Student: Which surface of the target does this nanobody cover? Here are the sequences, each numbered sequentially along its chain.

Target, a DUF3168 domain-containing protein from uncultured Megasphaera sp.: MEPRSIPLNEIQRALYELLSHGLVGIPVYDRIPGGKEKMPYIWLGDFSGEPVTDTKGILLHRVRQVLDVWSDQPGKKEISRILGEIVYLTTYGRLPLQGYTQIGNTRIASYETMPEVYPNGTGAYHGRLVMEYMVTEEENR

Starting nanobody: QVQLQESGGGLVQAGGSLRLSCAVSGIPVSILFLYWYRQAPGKQRELVAIIRPLGSTYYADSAKGRFTISRDNTKNTVYLQMDNLKPEDTAVYYCNALQGGVTYWGQGTQVTVSS

Here is the predicted structure of the unmutated complex.
């Protein structure tokens, strides 16, 4: 079965709304950051998808969505809290999608933090969270 | 079945205090994003405060320094402590919960602050 559409824009739309609602006070960007953003913030980063077929021949899309989180606090407490709140927000429910249905729960494929140290001795923490969605296309009617 | 039930509203003089409660059934408050909203007559509903699963909070500018959101995981209840109340705080206050992409609302409790 061949895909009729790809779910990437719809997943990003629904996730943007969810993150913005759950993490009020932390900007969420769905565009490449320009470098002037006030930390902390969340960027809906890279995503990719592949069509797969289940054992009954039903078309599924496996989508991986990267979230990049930035914190300018001197330690890992803030970045770890934001990543953890995102996990709570995304794994205890399913995204309301137009034209697609999420199958199963969001899977957290990986998470990490990396420090960035600037020449003036200040720094930031970069958090990266990779989430996996399985969705099926809804039939008309 | 998830249900939210607010209580603790009423009439209070300016400068007074009230504590609102929202009893949640059907799901632990420890995994929920929990909100207080309010809506005054003729105005749009506005966010007042948030408490998140890991304990972080957010307050609207109108609430900062006067209102405190908290929760009790053993009683499965979220609270809004409102101090130094002003007539402009008069509104129906709503408890709201978010689990993934699904939201749940209580019926609201009236708070009236007399001058």
């Amino acid at each position: 079965m061949e895909p009729r559409s790809i779910p990437l824009n719809e997943i990003q739309r629904a996730l943007y709304e969810l993150l913005s609602h759950g993490l009020v006070g932390i900007p969420v960007y769905d565009r490449i950051p320009g470098g002037k953003e006030k930390m902390p913030y969340i960027w809906l980063g890279d995503f990719s998808g592949e069509p797969v077929t289940d054992t009954k021949g039903i078309l599924l899309h496996r989508v991986r969505q990267v979230l990049d989180v930035w914190s300018d606090q001197p330690g890992k407490k803030e970045i770890s809290r934001i990543l953890g709140e995102i996990v709570y927000l995304t794994t205890y429910g399913r995204l309301p999608l137009q034209g697609y249905t999420q199958i199963g729960n969001t899977r957290i494929a990986s998470y990490e933090t990396m420090p960035e140290v600037y020449p003036n001795g200040t720094g930031a923490y970069h958090g990266r969270l990779v989430m996996e969605y399985m969705v099926t296309e809804e039939e008309n009617r | 079945q998830v249900q939210l039930q607010e209580s603790g509203g009423g009439l209070v003089q300016a400068g007074g205090s009230l504590r609102l409660s929202c009893a949640v059934s059907g799901i632990p408050v420890s995994i929920l994003f929990l909100y207080w909203y309010r809506q005054a007559p003729g105005k749009q509903r506005e966010l007042v405060a948030i408490i998140r699963p890991l304990g972080s909070t957010y307050y609207a500018d109108s609430a900062k320094g006067r209102f405190t959101i908290s929760r009790d995981n053993t009683k499965n209840t979220v609270y809004l402590q409102m101090d130094n109340l002003k007539p402009e705080d008069t509104a129906v206050y709503y408890c709201n919960a978010l689990q993934g992409g699904v939201t749940y609302w209580g019926q609201g409790t009236q708070v009236t602050v007399s001058s």

Tutor: It covers two helical stretches of the target, around H21 and from R81 to L89, plus the adjoining loops bearing V24, G25 and Y92. All structures and effects on binding here are computed predictions, not measurements.

Student: What does S56→T do in the binder's CDR2?

Tutor: It is predicted to strengthen binding. Serine hydrogen-bonds to target R81; threonine still rests against R81 but bonds to E85 instead. Binder R52 also no longer sits near R81, which may ease repulsion between positive charges. This design becomes the current lead.

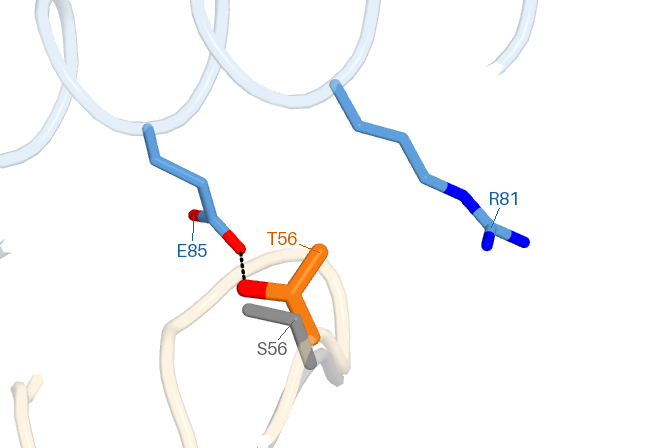
S56→T beside target R81 and E85, with the old side chain gray, the new one orange and target residues blue. The close-ups each come from a single predicted structure, whose polar contacts are dashed; some don't hold up in repeat predictions, and the text doesn't count them.

Student: And Y35→M in CDR1?

Tutor: That is predicted to be neutral. Methionine keeps tyrosine's contact with target H21 but loses the hydrogen bond to its backbone, suggesting that bond is dispensable. The current lead stays.

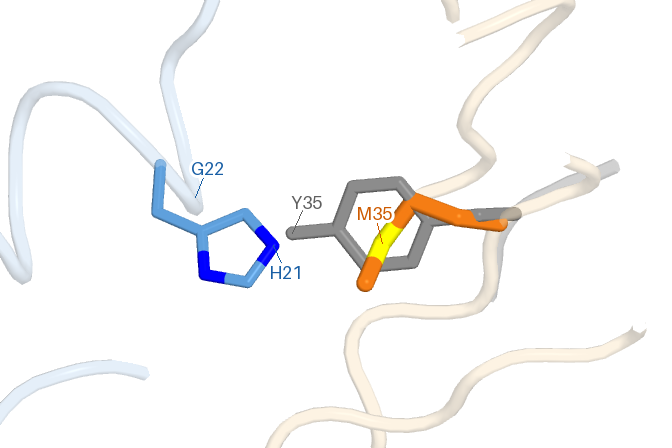
Y35→M beside target H21 and G22.

Student: What about G55→N in CDR2 with L98→M in CDR3?

Tutor: The pair is predicted to be beneficial, and both carry forward. N55, like glycine, only grazes target E85. M98 keeps leucine's contacts with target L18 and H21 but loses L89. Binder T56 gains a backbone hydrogen bond to E85, which may help, though neither change can be credited alone.

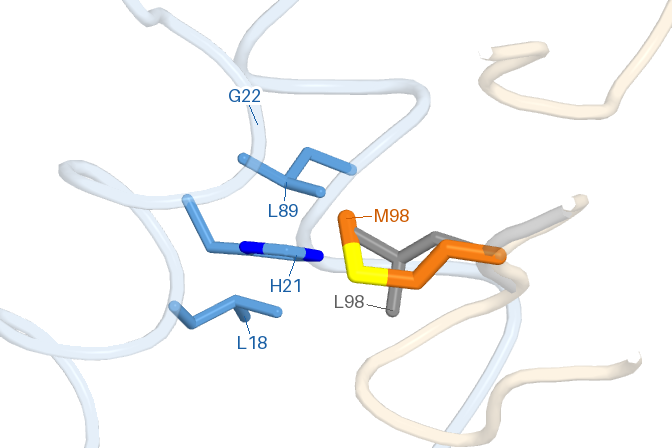
L98→M near target L18, H21 and L89.

Student: Suppose we combine Y58→P in CDR2 and G100→I in CDR3?

Tutor: Together they are predicted to weaken binding greatly. No reliable complex emerges. In the current lead, Y58 lies against target V24 and G25, while G100 skims L18, L89 and the Y92 loop. Proline could distort the backbone, or isoleucine could crowd the loop.

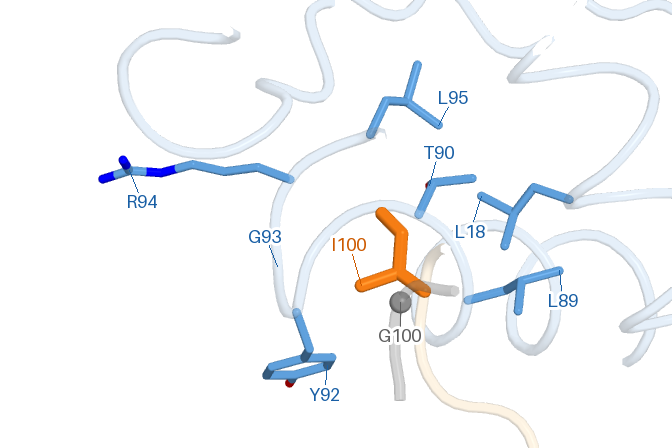
G100→I near target L18, L89 and Y92.

Student: How does L54→H fare in CDR2?

Tutor: It is predicted to be strongly deleterious, with no trustworthy placement on the target. Leucine nestles against target G84, E85 and Y88, its backbone bonding to E85. A polar, rigid ring probably suits that helix face poorly.

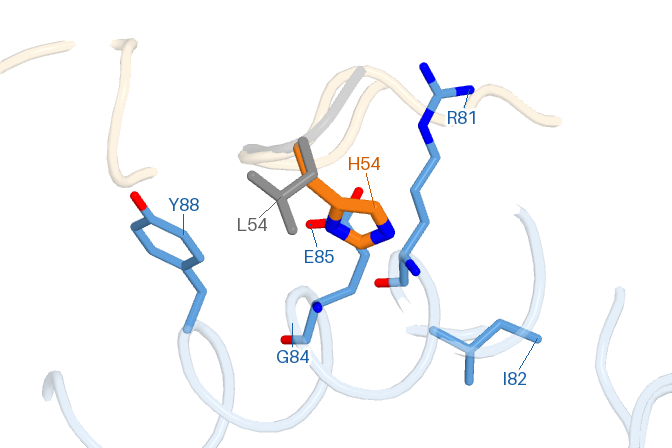
L54→H laid onto the earlier pose, near target G84, E85 and Y88.

Student: And Y58→N?

Tutor: This is predicted to weaken binding. Asparagine still touches target G25 but loses V24, so tyrosine's broad ring seems useful for covering that nonpolar side chain.

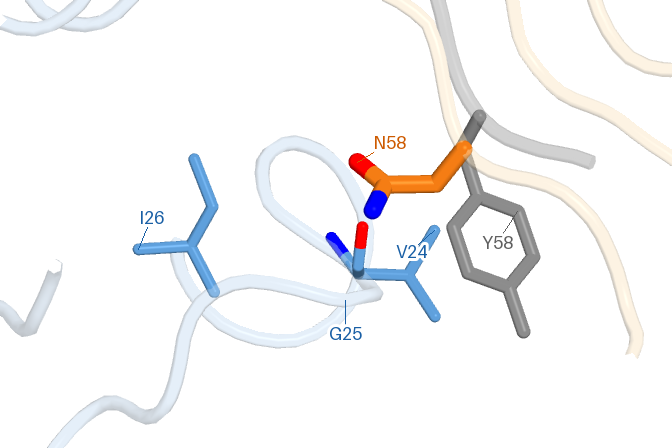
Y58→N beside target V24 and G25.

Student: What if Y35→M returns with G101→T in CDR3?

Tutor: This design is predicted to strengthen binding and becomes the current lead. G101 merely brushes target L18, whereas threonine sits against L18, R94 and L95, pairs backbones with Y92 and hydrogen-bonds to R94's backbone. M35 has no stable target contact. Elsewhere, binder L54 gains R81 and V102 gains Y92, while I31 loses Y92 and M98 loses L18. Threonine is the likelier contributor, given the earlier neutral prediction for Y35→M, but it isn't isolated.

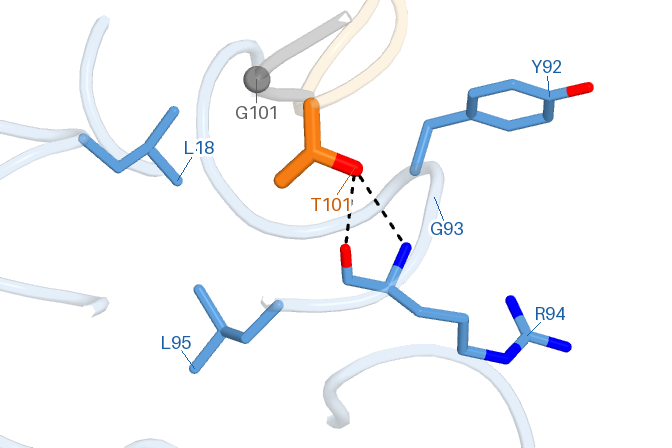
G101→T near target L18, Y92, R94 and L95.

Student: What comes of P53→V in CDR2 with G100→Y?

Tutor: They are predicted to be highly deleterious. Valine keeps proline's contact with target Y88 and adds a backbone bond to E85. Tyrosine reaches L18, T90 and Y92 through L95, bonding to the loop's backbone. However, binder I31 and F33 lose Y88, and Q99 loses Y92. The new contacts may come at the expense of established ones.

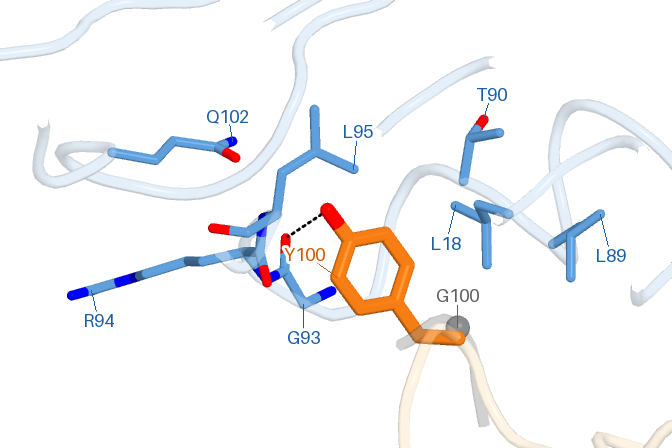
G100→Y near target L18, T90, R94 and L95.

Student: What does F33→Y do in CDR1?

Tutor: It is predicted to be neutral, so the current lead stands. The ring still covers target G22, E85, Y88 and L89, adding L23 and a hydrogen bond to E85's backbone. Framework L47 loses target V24, perhaps offsetting those gains.

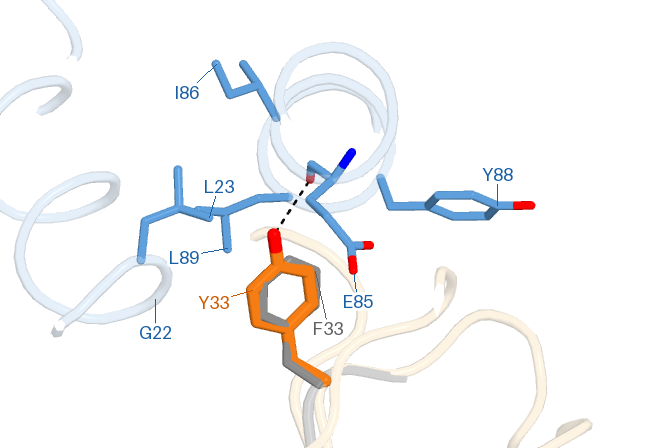
F33→Y near target G22, E85, Y88 and L89.

Student: And F33→V with R52→K in CDR2?

Tutor: Binding is predicted to weaken sharply, and the complex becomes uncertain. Valine is much smaller than the ring bridging both helices. Arginine hydrogen-bonds to the backbone of target G22 and V24 while lying against L23 and E85; lysine keeps the charge but lacks that forked tip. Either loss could matter.

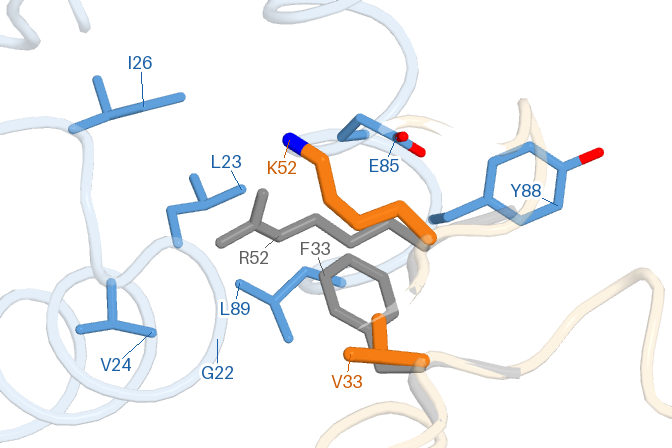
F33→V and R52→K laid onto the earlier pose, near target G22, V24 and E85.

Student: How about F33→N with T101→Y?

Tutor: That combination is predicted to be deleterious. N33 bonds to target G22's backbone but gives up the ring's packing. Y101 touches target L18, L95 and P96 but loses threonine's bonds to Y92 and R94. The blame can't be divided.

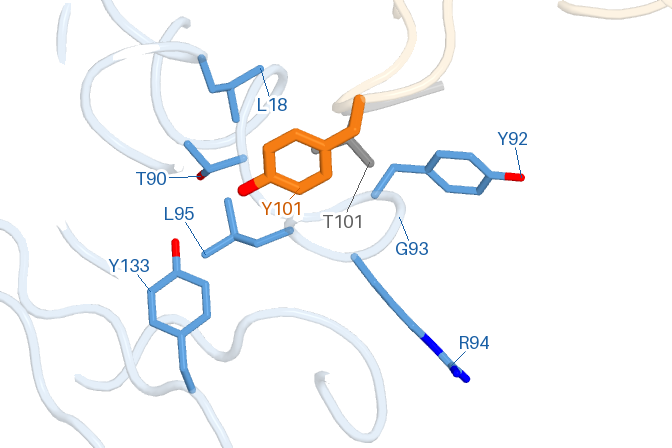
T101→Y near target L18, R94 and L95.

Student: And L54→W with T101→V?

Tutor: These are predicted to weaken binding severely. Tryptophan touches the same target residues as leucine but loses the backbone bond to E85, as does binder T56, suggesting that its bulk displaces CDR2. Valine keeps the pairing with target Y92 but, lacking a hydroxyl, loses the bond to R94. Both may contribute.

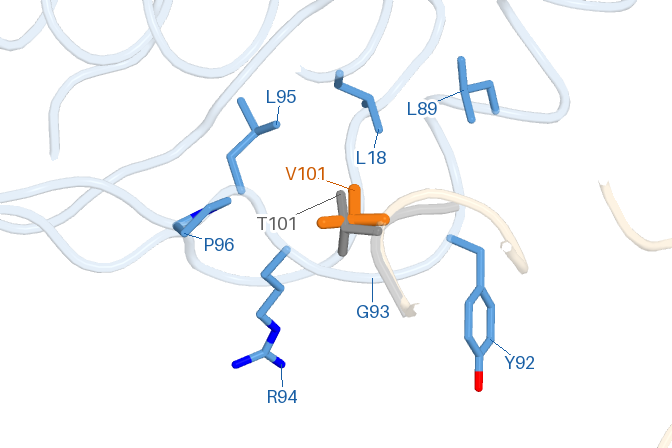
T101→V near target L18, Y92 and R94.

Student: What happens with R52→F?

Tutor: Alone, it is predicted to be strongly deleterious. No credible bound arrangement appears. Phenylalanine cannot donate arginine's hydrogen bonds to target G22 and V24, which suggests that they anchor CDR2.

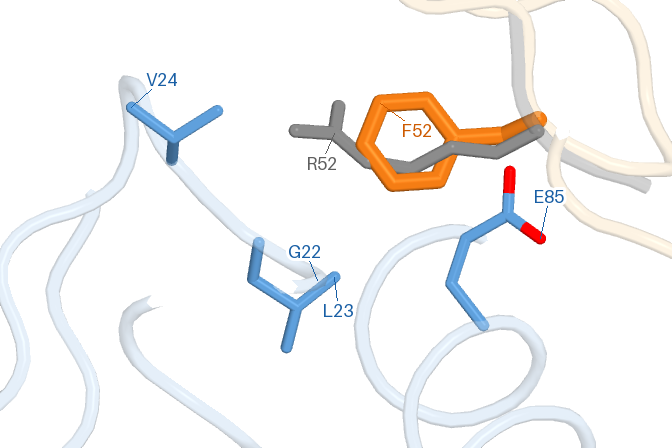
R52→F laid onto the earlier pose, near target G22 and V24.

Student: What about P53→N with Y58→H?

Tutor: The pair is predicted to weaken binding greatly, leaving no dependable structure to inspect. Proline lies against target Y88 and may stiffen CDR2, while tyrosine covers V24 and G25. More polar replacements could spoil either patch.

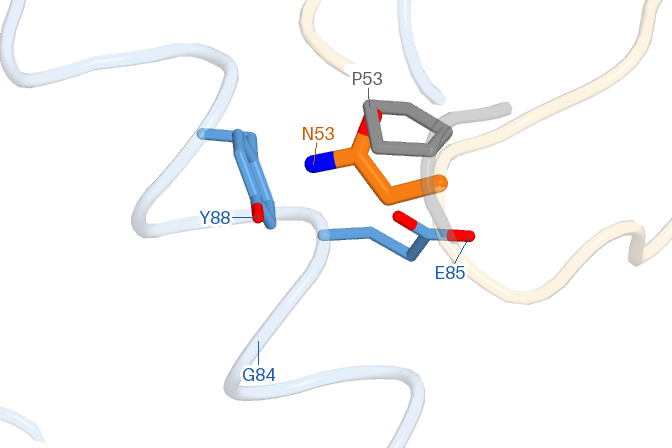
P53→N laid onto the earlier pose, near target E85 and Y88.

Student: And R52→N with L54→K?

Tutor: This design is predicted to be highly deleterious, its docking unresolved. Asparagine may be too short to reach the target backbone as arginine does. Lysine puts a positive charge near target R81, where leucine offers a nonpolar surface.

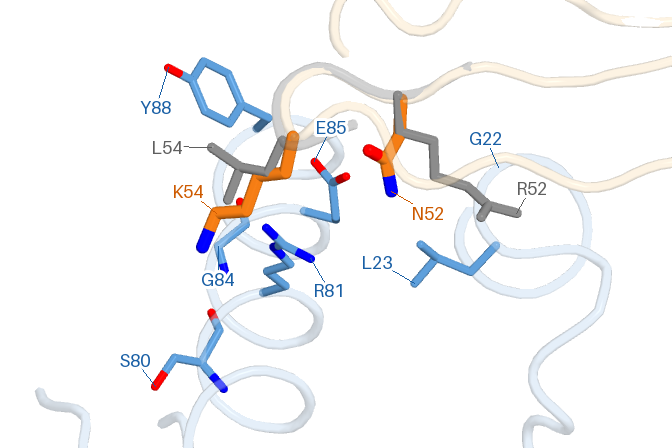
R52→N and L54→K laid onto the earlier pose, near target G22, R81 and E85.

Student: Suppose F33→Y accompanies I50→Y in CDR2?

Tutor: Binding is predicted to weaken drastically, without a convincing complex. Since F33→Y alone is predicted to be neutral, suspicion falls on I50→Y or the combination. Isoleucine sits against target V24, where a large ring may not fit.

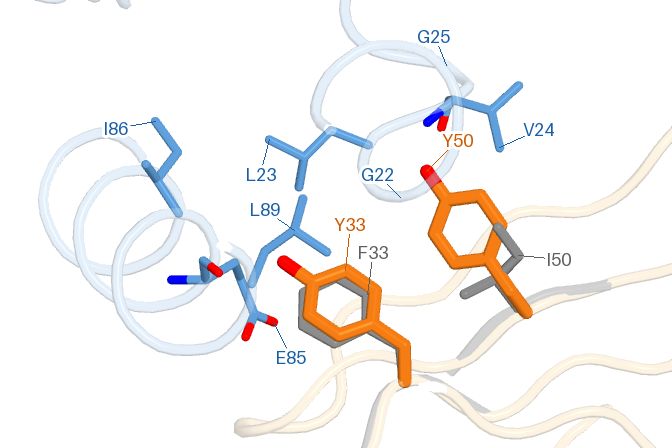
F33→Y and I50→Y laid onto the earlier pose, near target G22, V24 and E85.

Student: And G100→Y by itself?

Tutor: It is predicted to be strongly deleterious even without P53→V. Tyrosine again contacts target L18, T90 and Y92 through L95, but binder Q99 loses Y92, and T101 loses both L18 and its backbone pairing with Y92. Glycine apparently leaves its neighbors room to settle against the target.

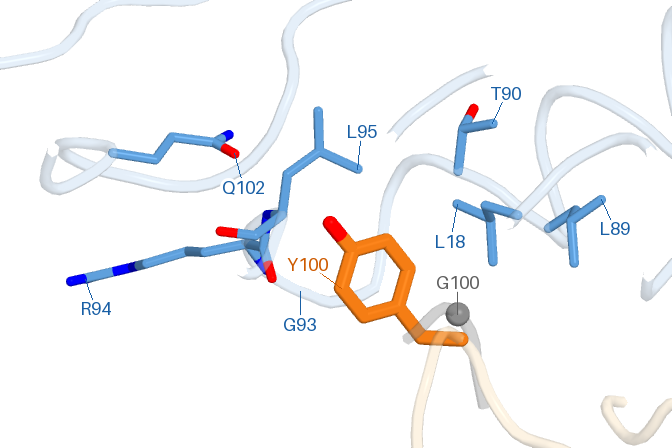
G100→Y near target L18, G93, R94 and L95.

Student: Which design comes out best?

Tutor: The one carrying Y35→M, G55→N, S56→T, L98→M and G101→T. Its modelled interface is confident, and it is predicted to bind far more strongly than the start.

Final nanobody: QVQLQESGGGLVQAGGSLRLSCAVSGIPVSILFLMWYRQAPGKQRELVAIIRPLNTTYYADSAKGRFTISRDNTKNTVYLQMDNLKPEDTAVYYCNAMQGTVTYWGQGTQVTVSS

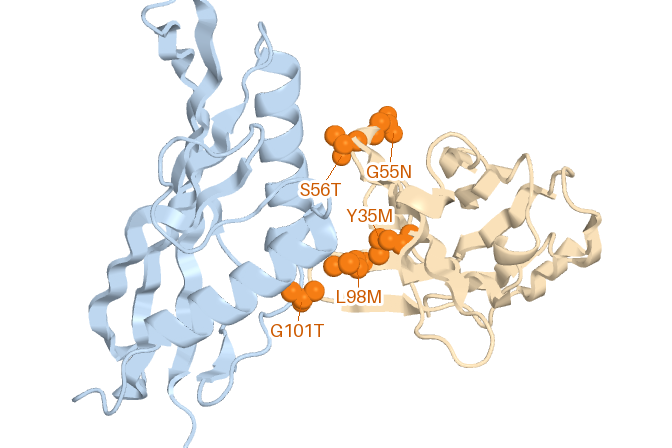
The final complex, with the target pale blue, the binder pale orange and changed side chains as orange spheres.

Student: So what does this target want from a binder?

Tutor: The predictions favor an aromatic ring at binder position 33 bridging the helices, and arginine at 52 bonding to the backbone of target G22 and V24. Along the target's E85 helix, they favor leucine at 54 and threonine at 56, with proline retained at 53. Around target V24, they favor isoleucine at 50 and tyrosine at 58. Beside the target's Y92 loop, they favor glycine at 100 and, probably, a small hydrogen-bonding threonine at 101. Position 35 appears more forgiving.

They argue against bulk at 100 and probably 50, polar or oversized residues at 54, and replacing R52 or shrinking the rings at 33 and 58, though several of these lessons rest on paired changes. Above all, they disfavor gaining contacts by displacing those already in place.